Side-chain swaps in a nanobody against a DUF2249 protein

The starting design is a nanobody (VHH) with this sequence: EVQLVESGGGLVQPGGSLRLSCAASGFSIETSVMSWVRQAPGKGLEWIGRILFLGHVKYNPSLKSLVTISRDNSKNTLYLQMNSLRAEDTATYYCAKHDLYYDDPSGDVAAIEYWGQGTTVTVSS

Its target is a bacterial DUF2249 domain-containing protein, possibly just one domain of it: MILDNRGLEPPQPMMRTLAALETLKDGETLTIINDRRPMFLYEQLDELGYSYETAERNDGSFQITITKG

Modelled complex:
């Protein structure tokens, strides 16, 4: 599942991401694209027990791949 | 206009308890990341903890046993409960709102965009 958060103002990227995570089943991934590194999302993911990987895209945005479990 | 107003400070005896409040306006604390920070006289800032979107709280490990951060979303108010207070807890206590546009990977007090005026707690006999 891919969620494109570019162009959105806080708190919309966070709210959309957390809502999408609620629908995620074990072994599924959520990929988000954000204008900035979502530093407080990382803290929230740590508390929820998700793993994540961040990559910078050629346009300067960030792709974060989130895995449950 | 964003405003943060702390209250509940004052003089308290050692071993006592105190609950600080931070009334927020101009934004919703439910969809924000908020921190408590303190500064003892002549010392630097010390981060106490922060509350995240889903209500989880990350604490400074050295203070975790002494404090509890909570919020009441219906009152748009953040709280700091302090127990077993000691003279070294004497400080000005600040409520703070983090900037969610922040992308610097470092710091416990990083990306604070709004500070309250502070409320002073004095722990003394």

Numbering runs sequentially along each chain and follows no antibody scheme. The binder's CDR2 lays Leu52, Phe53 and Leu54 across a largely helical patch that includes target Met14, Leu18, Gln44 and Leu48. Binder Arg50 forms a salt bridge with target Glu43, side chains from all three CDRs gather around target Phe40, and CDR3 reaches the target loops carrying Glu9 and Arg36. All structures and binding changes here are computed, not measured. Each variant builds on the reference, meaning the best design so far.

1. Y101R and D104K change CDR3, where Tyr101 rests against target Glu9, Pro10 and Arg36, and Asp104 grazes target Met39. With these swaps, the binder is predicted to bind far more avidly, and both enter the reference. Arg101 keeps the contacts with target Pro10 and Arg36, while Lys104 stays peripheral. Added positive charge may suit the target's acidic residues, but the contacts alone don't explain the gain.

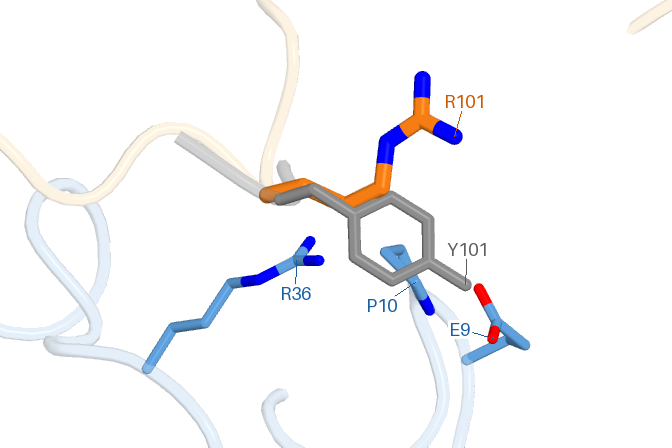
Y101R beside target Glu9, Pro10 and Arg36, with the old side chain gray, the new one orange and target residues blue. In every panel, a dashed line is a polar contact in that particular model; the text counts only contacts that most of the models share.

2. R50K comes with P105V. Arg50 lies against target Phe40 while pairing with Glu43, and Pro105 only brushes target Met39. In this binder, the pair reduces predicted binding and is dropped. Lys50 keeps the salt bridge but loses target Phe40, and binder His56 and Lys58 lose polar links to target Gln44 and Glu43. New packing, including Val105 on target Met39, apparently cannot compensate.

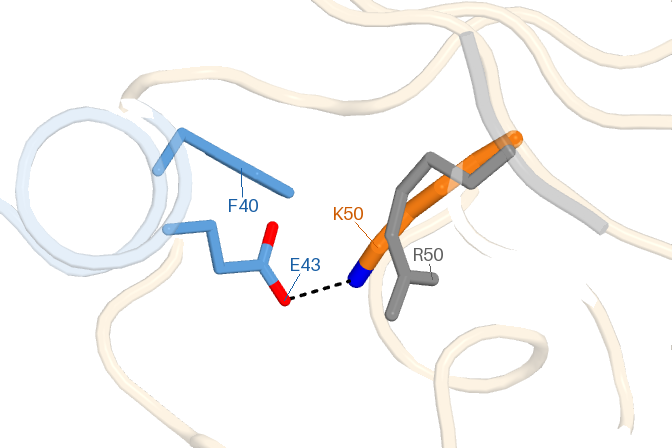
R50K beside target Phe40 and Glu43.

3. F53L comes with K104D. Phe53 covers target Pro11, Met14, Met15 and Leu18 and makes a backbone hydrogen bond to target Gln44, while Lys104 skims target Met39. All told, this variant is expected to bind much more weakly, so the reference stands. Leu53 retains only target Met14 and Leu18, suggesting that it is too small for the patch. Asp104 remains marginal, though its negative charge could also matter.

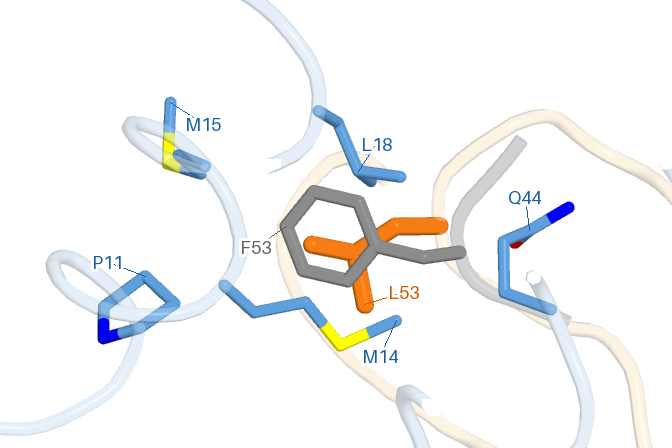
F53L among target Pro11, Met14, Met15, Leu18 and Gln44.

4. L52A and K104N replace a leucine lying against target Glu43 and Gln44 and the lysine near target Met39. With these introduced, computed affinity falls sharply, and neither is kept. The model finds no reliable placement for the binder, leaving no new contacts to read. Alanine plausibly leaves a gap against the helix, but the lost charge is a second suspect.

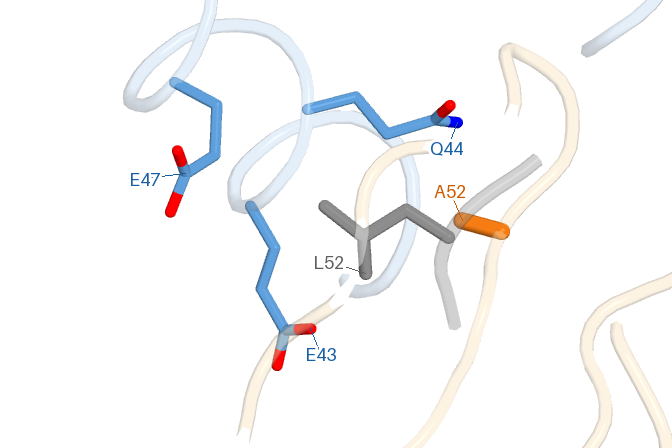
L52A near target Glu43, Gln44 and Glu47.

5. R50G and L54I both alter CDR2. Arg50 engages target Phe40 and Glu43, while Leu54 contacts target Leu18, Gln44 and Leu48, with a backbone hydrogen bond to Gln44. With this pair, the binder is predicted to bind far less avidly, and the reference stays. No dependable complex emerges. Glycine cannot supply the salt bridge, and isoleucine's branch near the backbone may fit poorly.

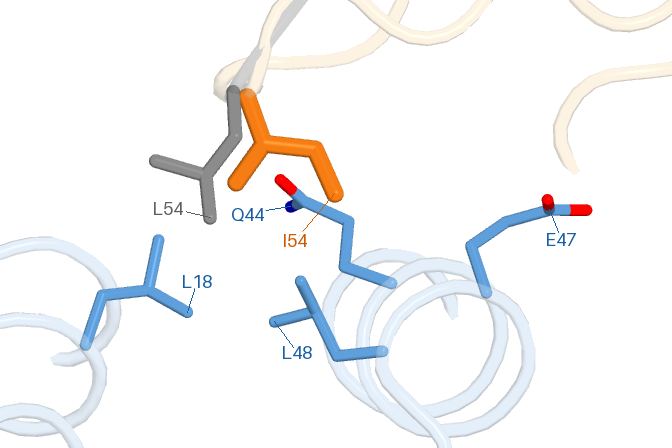
L54I beside target Leu18, Gln44, Glu47 and Leu48.

6. F53Y adds a hydroxyl to the ring facing the patch around target Met14, and D103R replaces an aspartate lying against target Arg36 and Arg37. In this binder, the swaps greatly reduce modelled binding and are discarded. The resulting pose is uncertain. Burying a hydroxyl among nonpolar side chains could be costly, as could putting arginine beside other arginines.

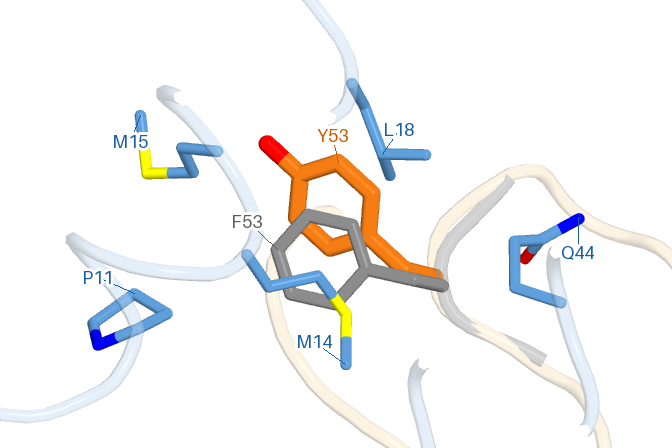
F53Y among target Pro11, Met14, Met15, Leu18 and Gln44.

7. L52I comes with A111I. Leu52 sits on target Glu43 and Gln44, and Ala111 in CDR3 meets target Phe40. All told, this variant binds much more weakly in the prediction and is set aside. Without a trustworthy pose, the cause is a guess: isoleucine may have the wrong shape at 52 or too much bulk at 111.

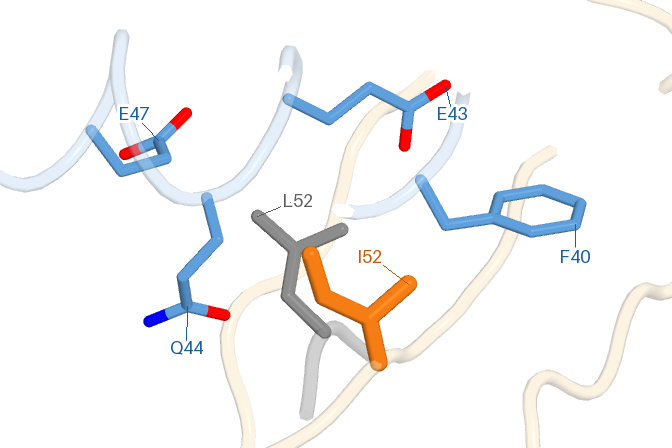
L52I near target Phe40, Glu43, Gln44 and Glu47.

8. Y102E and K104I change lightly engaged residues, since Tyr102 grazes target Arg37 and Met39, and Lys104 just reaches the latter. With both introduced, predicted affinity drops steeply, leaving the reference unchanged. The binder finds no convincing position. Losing an aromatic ring while making CDR3 more negative may unsettle the loop or its attraction to the target.

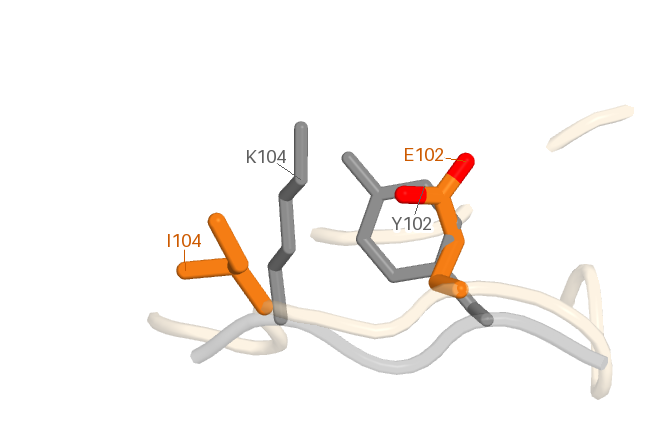
Y102E and K104I, with no target residue close enough to draw.

9. D103S shortens the aspartate against target Arg36 and Arg37, and G107I replaces a CDR3 glycine with no consistent target contact. With these swaps, the binder is expected to bind more avidly, and both are carried forward. Ser103 still touches both arginines, Ile107 settles onto target Met39 and Phe40, and binder Tyr102 now rests on target Met39. The added hydrophobic packing is a likely contributor, though neither swap is tested alone.

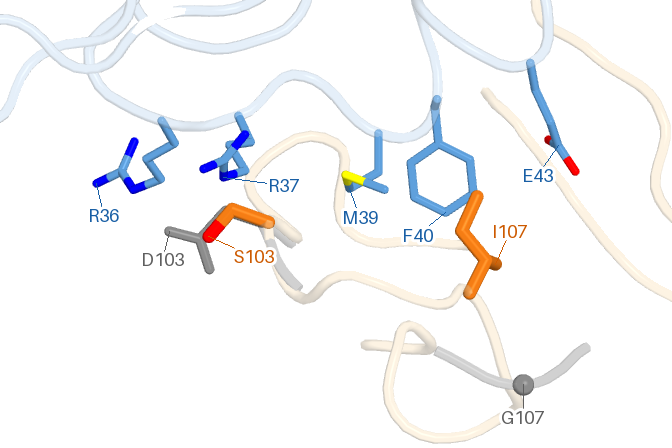
D103S and G107I with target Arg36, Arg37, Met39, Phe40 and Glu43.

10. V109L and A110G affect CDR3 residues that make no lasting contact with the target. In this binder, they boost predicted binding and join the reference. Neither new residue touches the target steadily, but binder Ser103 gains a hydrogen bond to the backbone of target Arg37. That suggests an indirect effect, perhaps through the loop settling differently.

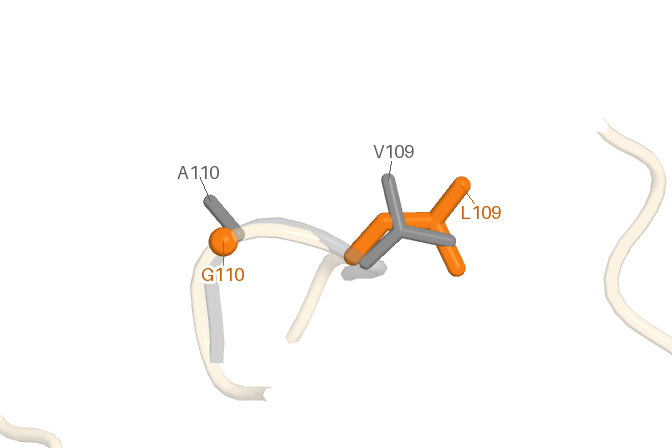
V109L and A110G, with no target residue near enough to show.

11. Y102I and S103Q replace the tyrosine on target Met39 and the serine bonded to the backbone of target Arg37. All told, the variant is predicted to bind far more weakly and is not kept. Ile102 shifts to target Phe40, while Gln103 lies against target Arg36 without the hydrogen bond. Glutamine may be too long to reproduce serine's close approach.

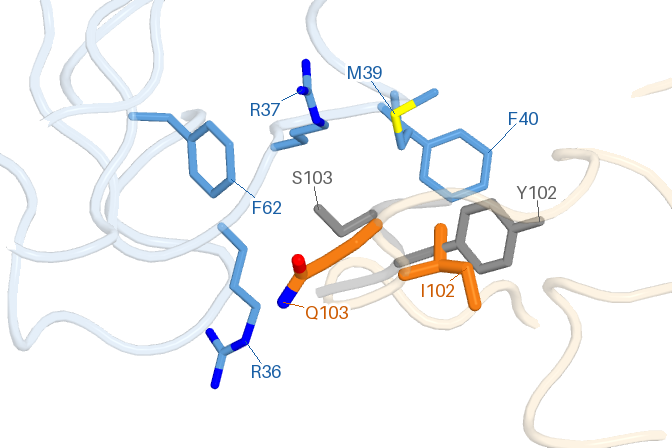
S103Q and Y102I with target Arg36, Arg37, Met39, Phe40 and Phe62.

12. Y102V and S103I change the same partners of target Met39 and Arg37. With these introduced, modelled affinity falls a long way, so the reference holds. No reliable pose is available. Isoleucine has no hydroxyl for the hydrogen bond and valine lacks tyrosine's reach, so either could be responsible.

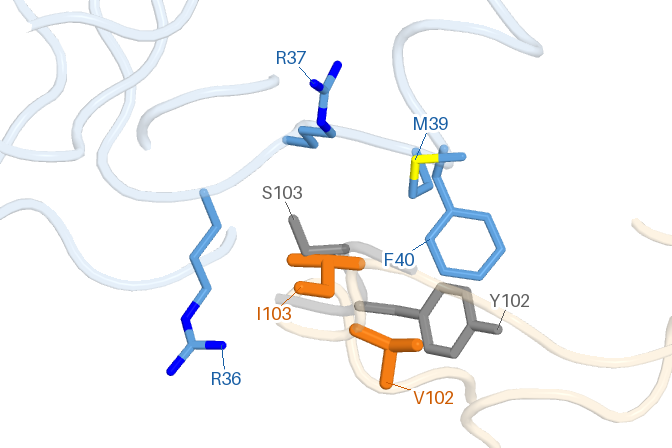
S103I and Y102V with target Arg36, Arg37, Met39 and Phe40.

13. L54N comes with R101L. Leu54 nestles against target Leu18, Gln44 and Leu48. In the current reference, Arg101 forms a salt bridge with target Glu9 and touches target Pro10 and the like-charged Arg36. With these swaps, the binder is expected to bind much less avidly, and both are dropped. The complex is poorly defined, but a polar amide among leucines and a lost salt bridge are both plausible costs.

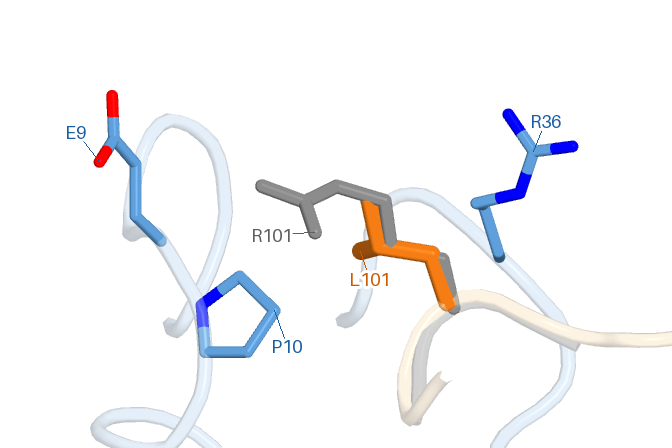
R101L beside target Glu9, Pro10 and Arg36.

14. R101Y restores tyrosine in place of the arginine paired with target Glu9, and P105G removes the proline skimming target Met39. In this binder, the combination greatly reduces computed binding and is rejected. Tyr101 hydrogen-bonds to target Glu9 and the backbone of target Leu8, but binder Tyr102 loses target Met39, and binder Lys58 trades target Glu43 for Glu47. The hydrogen bonds may not make up for the lost charge, and glycine may loosen the loop.

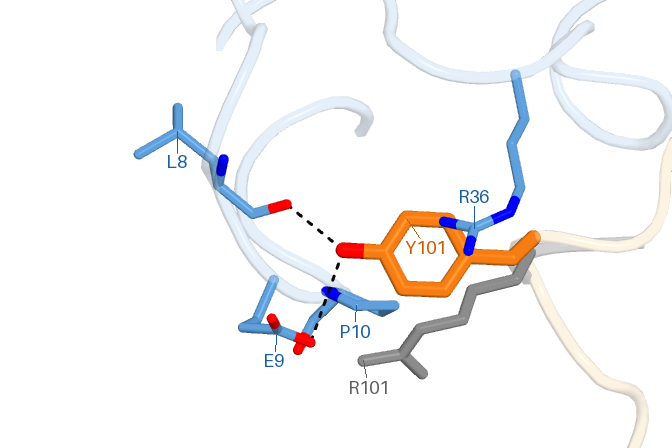
R101Y with target Leu8, Glu9, Pro10 and Arg36.

15. R101Y again replaces the partner of target Glu9, now alongside S106W at a serine that brushes target Met39. All told, this variant is modelled as binding much more weakly, and the reference remains. Tyr101 touches only target Pro10 and Arg36, Trp106 finds no stable contact, and binder Ala111 loses target Phe40. Every variant that removes Arg101 fares badly, which hints that its charge matters, although each carries a second swap.

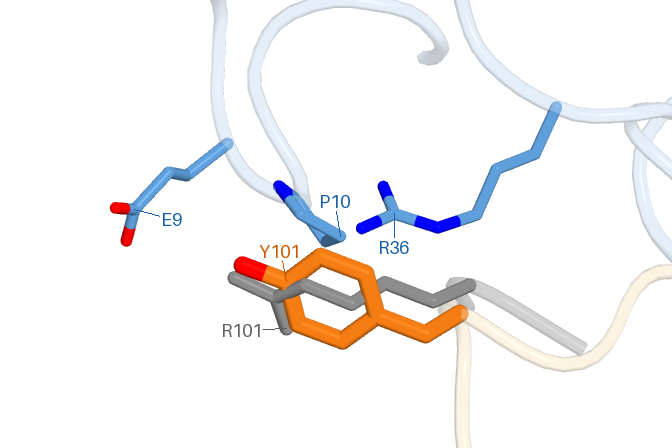
R101Y beside target Glu9, Pro10 and Arg36.

16. F53L is paired with S103T. Phe53 spans target Pro11, Met14, Met15 and Leu18, and Ser103 bonds to the backbone of target Arg37. With both introduced, predicted affinity falls, and neither is retained. Thr103 preserves the hydrogen bond, but Leu53 again reaches only target Met14 and Leu18, and binder Arg50 slips off target Phe40. Reduced hydrophobic coverage is a likely explanation.

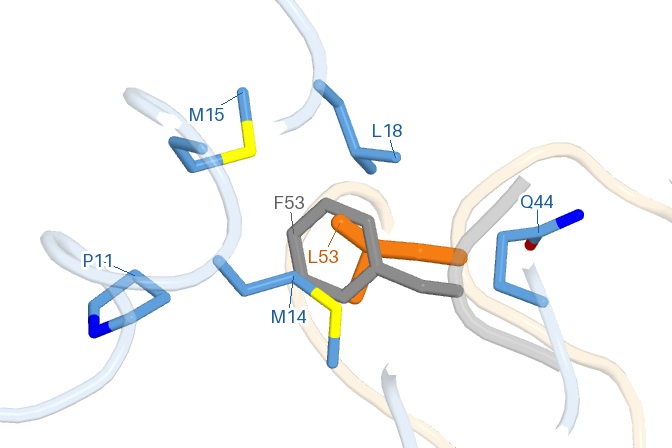
F53L with target Pro11, Met14, Met15, Leu18 and Gln44.

The best design overall is variant 10, which carries Y101R, D103S, D104K, G107I, V109L and A110G. It is predicted to bind far better than the start, with a confidently modelled interface.

Its sequence is: EVQLVESGGGLVQPGGSLRLSCAASGFSIETSVMSWVRQAPGKGLEWIGRILFLGHVKYNPSLKSLVTISRDNSKNTLYLQMNSLRAEDTATYYCAKHDLRYSKPSIDLGAIEYWGQGTTVTVSS

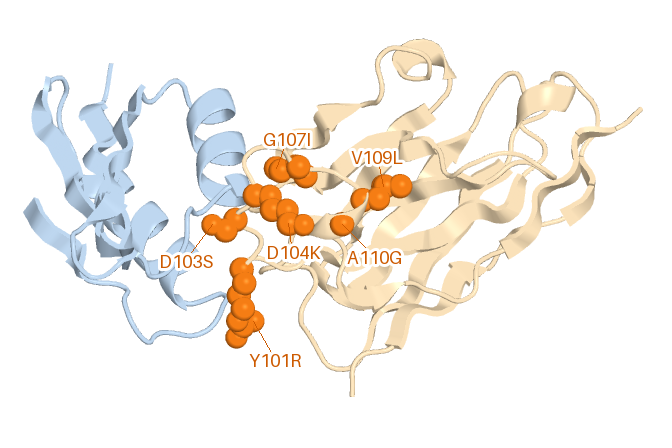
The whole final complex, with the target pale blue, the binder pale orange and side chains that differ from the start as orange spheres.

For this target, the predictions favor a closely fitted hydrophobic center with positive charges around it, though paired swaps make each single-position preference an inference. On the binder, that means leucines at 52 and 54 and phenylalanine at 53 against the helices, with Tyr102 and a nonpolar side chain such as Ile107 covering the target's Met39 and Phe40 patch. Binder Val33, His98, Leu100 and Ala111 also surround target Phe40. Arginines at binder positions 50 and 101 pair with target Glu43 and Glu9, and a small hydroxyl side chain at 103 reaches the backbone of target Arg37, perhaps helped by binder Leu109 and Gly110. The predictions disfavor shrinking, rebranching or adding polarity to the CDR2 hydrophobic residues, removing either arginine, replacing Tyr102, or putting a bulky side chain at 103.